Target, a ParE-like toxin domain-containing protein from Enterobacteriaceae: MYGGGSLMDSLAPSFQFYRTDPRNVSKAVTSKARTLLSLYQQGKRVYSQIGQTGYLKIDLGLRWRLLSKDAGKSWLFMSHQTYNRELKR

Starting binder, a nanobody: EVQLVESGGGLVQPGGSLTLSCAASGFTFPIDLMAWYRQAPGKKRELVAGITSSGLTAYMDSVKGRFTISRDNAKNSVYLQMNSLRAEDTAVYYCAAWVEDRGESGDDYMYWGQGTLVTVSS

In silico complex, binder last:
């Protein structure tokens, strides 16, 4: 679990790395992820809905994705390649 | 030469107002996300407010209703209107911008300004 953002309560948005070594991810990308999740938590539509599954995604440049399989309750941080695999059965 | 230059900090009494400005120059790719962060002595830098290129905004809870973030995409500038200032708002405020590298790396880059000091004291 990553260390603290600017949030005041237990509902602060967070993400978990999924099949991703955090040492390979720049601070720029993780900072962008936290900022976009803060917008999401405040009701802003910074995501795309994936087909009929109801999964949500947020693009982080060309290489990285945030994926939620539970309507935004939790978020997985992964490479674009891993993301594509997760969307295939 | 990529630069972010903040201005507008200063000393103000509790309940007062300040407007911070940040001008971005030297970018060759569009700026996607801009934000204000702050860092009080002995504390980690924390997100205060963020704004997307389409104008979507978010704020940390303690500043909602008091601070307003805005941007002028034509000038590549972001602003923070701070009203009803409190002692706990005392910090160095930093402008941040994220740019997607659509060239070789495909990663986002993040740039910081040098900061502007806001002191709220009686």
């Amino acid at each position: 679990m990553y260390g603290g953002g600017s949030l005041m309560d237990s509902l602060a948005p967070s993400f978990q790395f999924y099949r991703t070594d955090p040492r390979n991810v720049s601070k720029a990308v993780t900072s962008k992820a936290r900022t976009l999740l803060s917008l999401y938590q405040q009701g802003k539509r910074v995501y795309s809905q994936i087909g009929q599954t109801g999964y949500l995604k947020i693009d982080l440049g060309l290489r990285w994705r945030l994926l939620s399989k539970d309507a935004g309750k939790s978020w997985l941080f992964m490479s674009h390649q891993t993301y594509n695999r997760e969307l295939k059965r | 030469e990529v630069q972010l230059v903040e201005s507008g900090g200063g000393l103000v009494q509790p309940g007062g107002s300040l407007t911070l400005s940040c001008a971005a120059s030297g970018f060759t790719f569009p700026i996607d996300l801009m934000a204000w962060y702050r860092q009080a002595p002995g504390k980690k830098r924390e997100l205060v407010a963020g704004i997307t290129s389409s104008g979507l905004t978010a704020y940390m809870d303690s500043v909602k209703g008091r601070f307003t973030i805005s941007r002028d995409n034509a000038k590549n500038s972001v602003y923070l209107q701070m009203n009803s200032l409190r002692a706990e708002d005392t910090a160095v405020y930093y402008c941040a911008a994220w740019v997607e590298d659509r060239g070789e790396s495909g990663d986002d880059y993040m740039y910081w300004g040098q900061g502007t000091l806001v002191t709220v004291s009686s």

The site combines a helical face of the target, from A28 to Q42, with nearby stretches at K44–V46 and L60–R63. It mixes nonpolar side chains with positive ones such as K32, K44 and R63. Residues are numbered sequentially along each chain, without an antibody scheme, and all substitutions are in the binder. Every structure and outcome here is computed, and none is measured in a lab.

## Design 1

Binder T57 in CDR2 only grazes the target. Binder W98 in CDR3 lies against target S31 and K32 and hydrogen-bonds to the backbone of A28. What do T57→E and W98→D do?

Prediction: The design comes out far behind the start, with no reliable placement on the target. Losing the large ring that covers the helix is a plausible cause, though the glutamate may contribute.

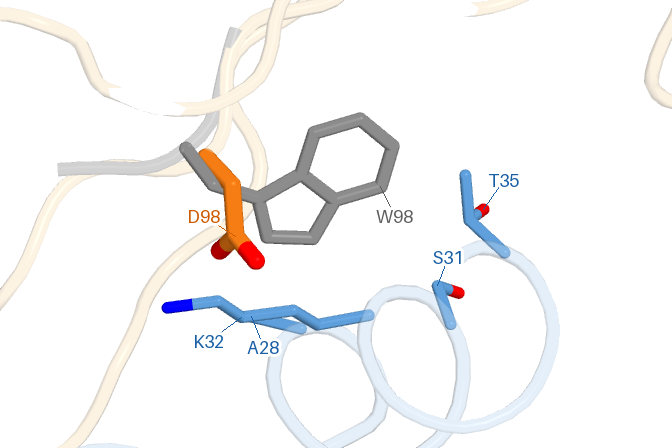
W98→D laid onto the earlier pose, with the old side chain gray, the new one orange and target A28, S31, K32 and T35 blue. Here and below, any dashes link polar atoms that lie close in one sampled model; the discussion ignores those that don't recur across predictions.

## Design 2

In CDR3, S105 brushes target R63 and Y109 brushes target A28. How do S105→T and Y109→V compare with the start?

Prediction: They come out ahead, and this design becomes the current lead. Both new side chains remain peripheral, while binder T57 gains a backbone hydrogen bond to target K44. Contacts at the substituted positions do not explain the gain.

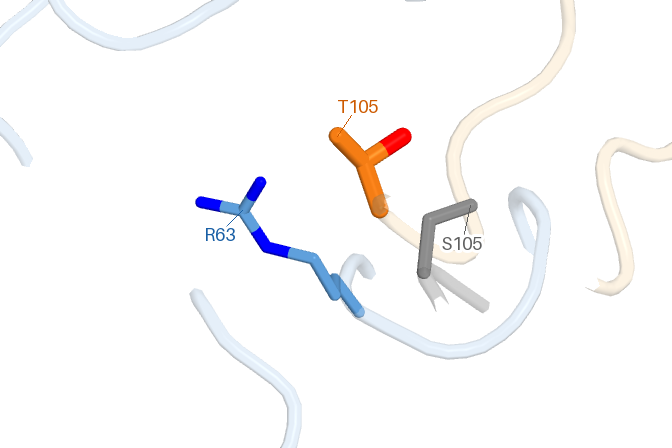
S105→T beside target R63.

## Design 3

L56 in CDR2 rests against target K44, and D108 in CDR3 forms a salt bridge with target K32. What follows from L56→D and D108→S?

Prediction: This pair falls behind the current lead. D56 still meets target K44, but binder T57 loses its bond there. S108 makes only glancing contacts, and binder E100 picks up a salt bridge to target K32. Poorer packing at 108 or the lost bond may be responsible.

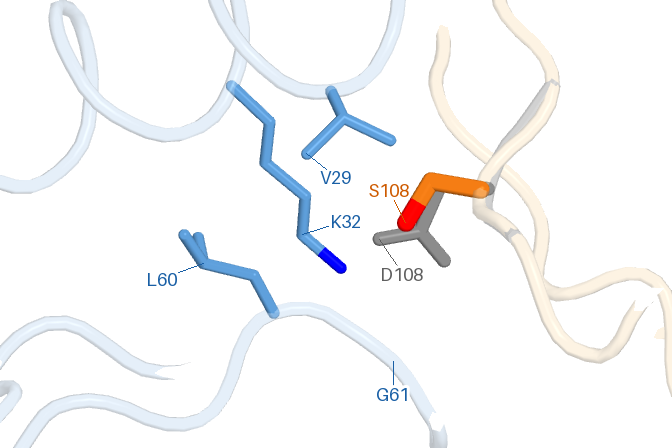
D108→S near target V29, K32, L60 and G61.

## Design 4

L33 in CDR1 nestles against target K32, T35 and L36, while T52 in CDR2 skims target L36 and L39. How do L33→H and T52→V fare?

Prediction: The design lands far behind, with no dependable pose. Polar histidine may suit this largely nonpolar patch poorly, but its effect cannot be separated from the valine's.

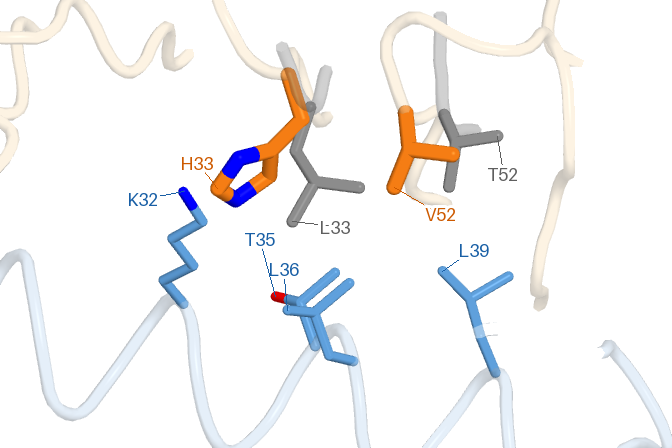
L33→H and T52→V with target K32, T35, L36 and L39.

## Design 5

In CDR2, L56 contacts target K44 and A58 contacts target L39. What happens with L56→F and A58→Y?

Prediction: The variant comes out behind. F56 reaches target K44 and R45, and Y58 covers target S38, L39 and Q42, yet binder L33 loses its packing against target K32 and L36. The rings may gain contacts at the expense of the neighboring fit.

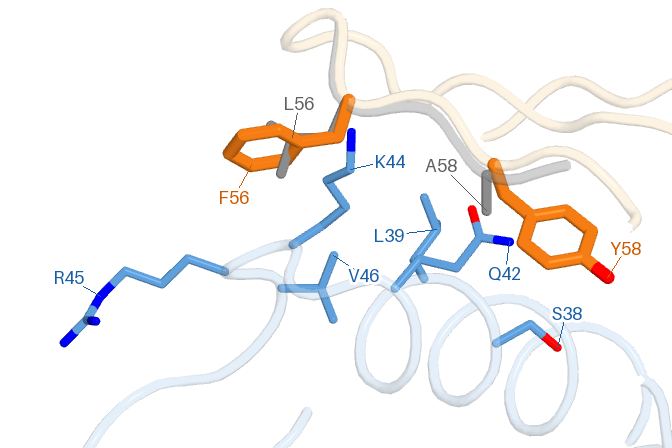
L56→F and A58→Y with target S38, L39, Q42, K44 and R45.

## Design 6

D107 in CDR3 forms a salt bridge with target R63, hydrogen-bonds to target W64 and touches target V29. Binder M110 lies on target A28. Where do D107→I and M110→Y leave the design?

Prediction: It ends up far behind, and no convincing complex emerges. Isoleucine cannot replace aspartate's polar bonds, which may be the cost, although the bulkier tyrosine could also interfere.

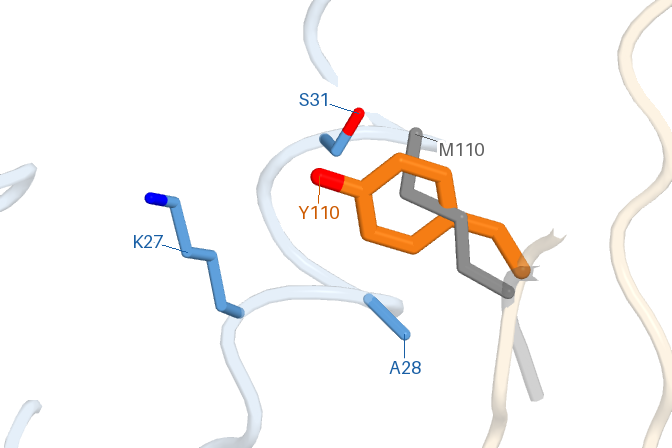
M110→Y near target K27, A28 and S31.

## Design 7

Binder T57 bonds through its backbone to target K44, and binder T105 only just reaches target R63. What comes of T57→L and T105→Q?

Prediction: The pair comes out behind. Q105 gains a hydrogen bond to target R63, and other polar contacts appear. However, the backbone bonds from binder 57 to target K44 and from binder G106 to target L62 disappear, as does some packing on target K32. Together, these losses seem to outweigh the gains.

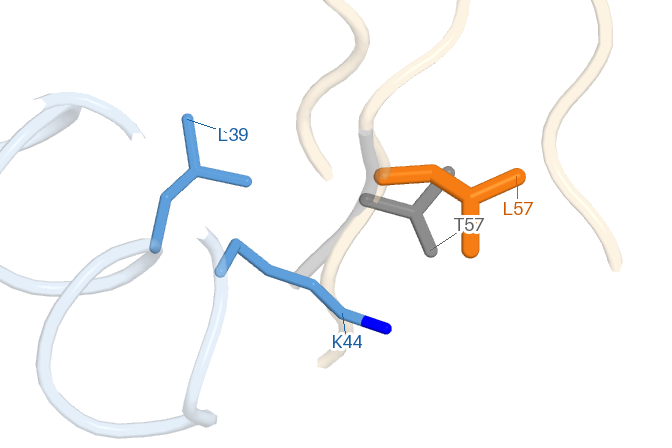
T57→L beside target L39 and K44.

## Design 8

Binder L33 sits on the target helix, and binder D107 pairs with target R63. What is the effect of L33→H with D107→V?

Prediction: The result is far behind the current lead, with no trustworthy pose. A nonpolar contact turns polar and a charged one turns nonpolar, so either could be a mismatch.

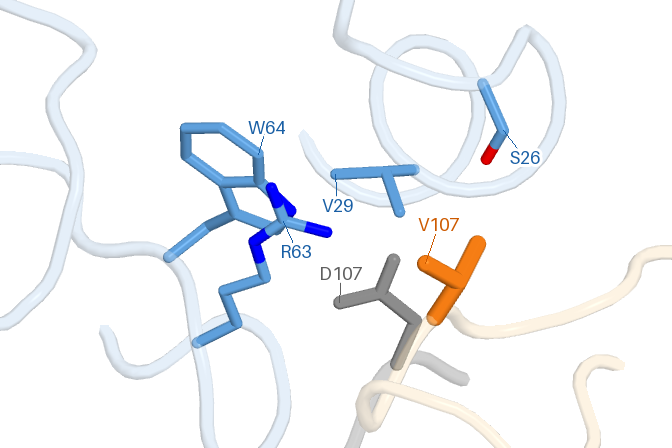
D107→V with target S26, V29, R63 and W64.

## Design 9

In CDR3, T105 grazes target R63 and M110 rests on target A28. How does the design respond to T105→S and M110→E?

Prediction: It drops behind. S105 stays peripheral, while E110 keeps the contact with target A28 and adds a hydrogen bond to target S31. The contacts show no clear cause, though placing a charge against alanine may be costly.

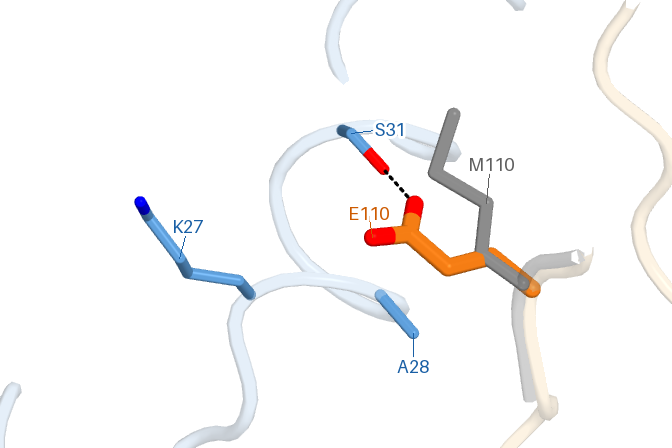
M110→E near target K27, A28 and S31.

## Design 10

Binder L33 touches target K32, T35 and L36, and binder D107 offsets the charge of target R63. What about L33→F and D107→K?

Prediction: This design comes out far behind and cannot be placed with confidence. Lysine beside arginine probably brings repulsion, and phenylalanine may fit the helix poorly.

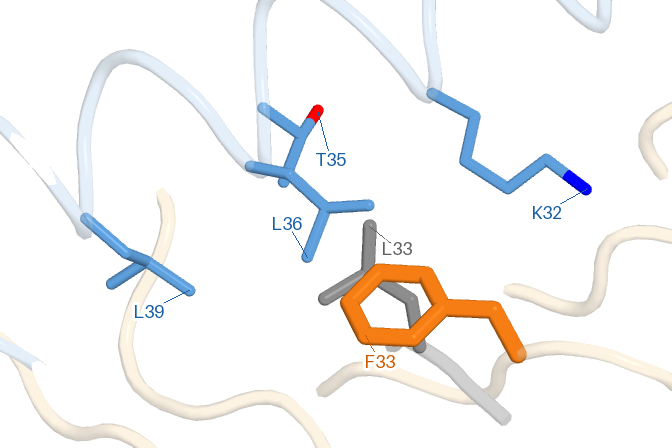
L33→F with target K32, T35, L36 and L39.

## Design 11

Binder L56 leans on target K44, and G106 in CDR3 shares a backbone hydrogen bond with target L62. How do L56→W and G106→F compare?

Prediction: They finish far behind. W56 still contacts target K44 and F106 lies against target L62, but the backbone bonds at binder 57 and 106 are gone. The bulky tryptophan may unsettle CDR2, though it is not tested alone.

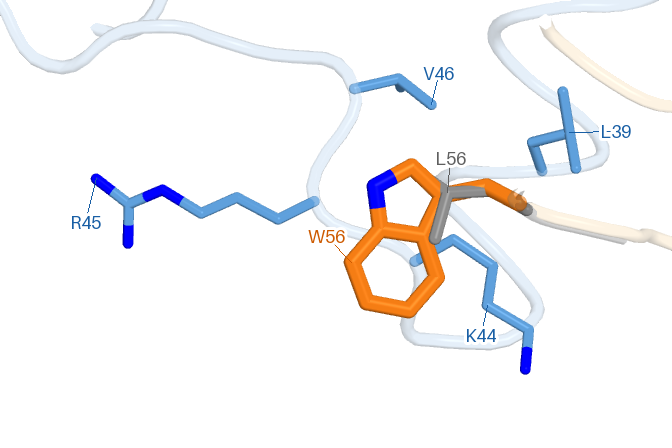
L56→W near target L39, K44, R45 and V46.

## Design 12

Binder A58 sits against target L39, and binder V109 skims target A28. What do A58→K and V109→Y bring?

Prediction: The variant trails far behind. K58 contacts target L39 and hydrogen-bonds to target S38, and CDR3 gains some contacts. Meanwhile binder Y59, L33 and W98 lose contacts with target Q42, L36 and S31, respectively. The long lysine may shift the binder on the helix.

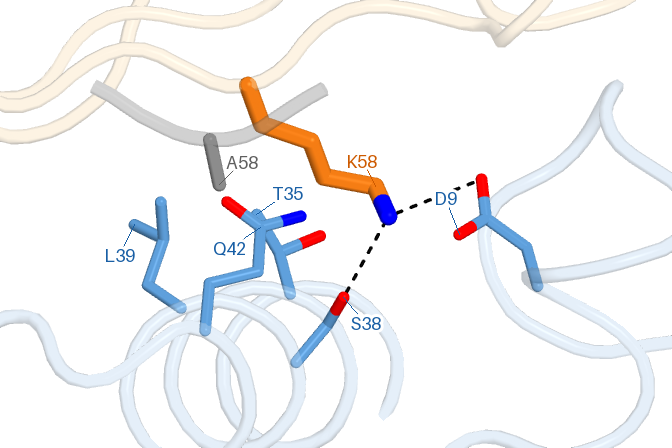
A58→K with target T35, S38, L39 and Q42.

## Design 13

In CDR2, the T57 backbone bonds to target K44, and A58 meets target L39. Where do T57→S and A58→D land?

Prediction: They land far behind. D58 touches target L39 and Q42, but binder 57 and 59 lose their backbone bonds to target K44 and Q42. A charge beside leucine may disturb the alignment of this stretch, as may the serine.

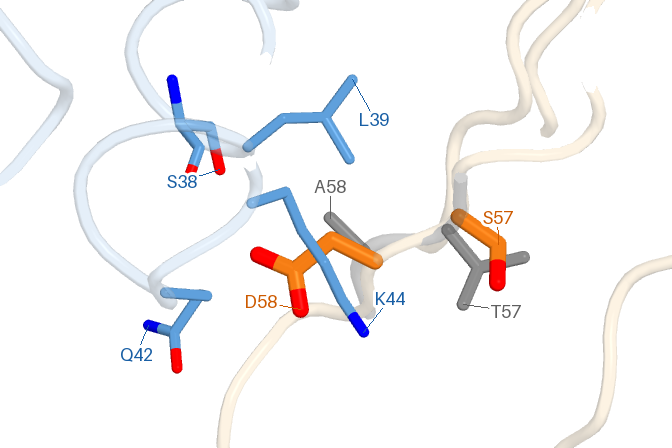
A58→D and T57→S with target S38, L39, Q42 and K44.

## Design 14

Binder L33 spans target K32, T35 and L36, and binder T57 bonds to target K44. What results from L33→F and T57→Q?

Prediction: The design comes out far behind. F33 keeps target T35 and L36 but loses K32. Target K44 loses both its bond to binder 57 and its packing with binder L56. Loosening two areas at once probably explains the drop.

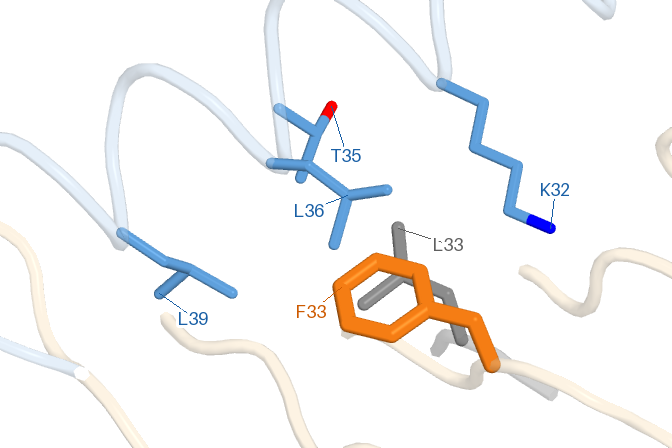
L33→F beside target K32, T35, L36 and L39.

## Design 15

Y59 in CDR2 bonds through its backbone to target Q42. Binder D108 lies against target K32 in a salt bridge. How do Y59→L and D108→I fare?

Prediction: The pair comes out ahead and becomes the current lead. L59 keeps the backbone bond, and I108 fits among target A28, V29, K32, L60 and G61, although binder D107 loses contacts with target V29 and W64. Filling this largely nonpolar patch may be worth more than the salt bridge, but L59 could share the credit.

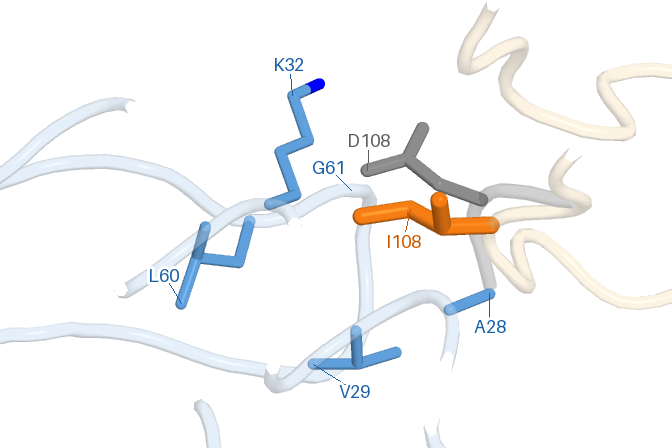
D108→I with target A28, V29, K32, L60 and G61.

## Design 16

Binder A58 now touches target L39 and Q42, and binder G106 bonds to the backbone of target L62. What changes with A58→S and G106→Y?

Prediction: The design comes out about level, so the current lead stays. S58 keeps contact with target L39, and Y106 trades the backbone bond for packing against target L62. Serine may be small enough to fit, and the ring may compensate for the lost bond.

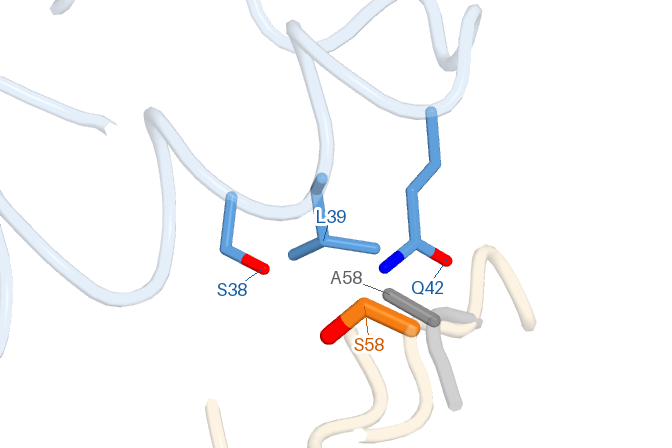
A58→S near target S38, L39 and Q42.

## What the predictions favor

The best overall is design 15, which carries Y59→L, S105→T, D108→I and Y109→V. It comes out far ahead of the start in the prediction, with a confidently modelled interface.

Final binder: EVQLVESGGGLVQPGGSLTLSCAASGFTFPIDLMAWYRQAPGKKRELVAGITSSGLTALMDSVKGRFTISRDNAKNSVYLQMNSLRAEDTAVYYCAAWVEDRGETGDIVMYWGQGTLVTVSS

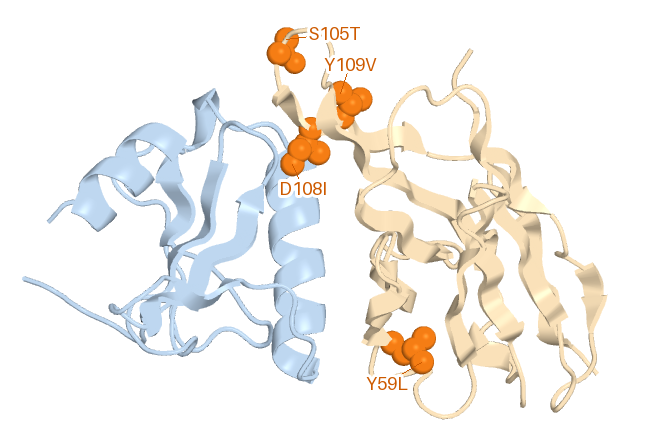
The final complex, with the target pale blue, the binder pale orange and side chains that differ from the start as orange spheres.

Because substitutions come in pairs, preferences at single positions are inferences. Along the target helix, the predictions favor nonpolar binder side chains: leucine at 33, tryptophan at 98, isoleucine at 108 and methionine at 110. They also favor aspartate at binder 107, facing target R63. Binder D32 supplies a salt bridge to target K32, though it is never varied.

In CDR2, the predictions favor leucine at 56, threonine at 57 and a small, uncharged residue at 58, with backbone bonds from 57 and 59 to target K44 and Q42. Binder 106 appears more tolerant, accepting tyrosine in one pairing.

The binder changes to avoid, by these predictions, are rings at 33 or 56, bulk or charge at 58, and loss of the acid at 107. Added contacts tend not to pay when they disturb the existing fit along the helix and CDR2.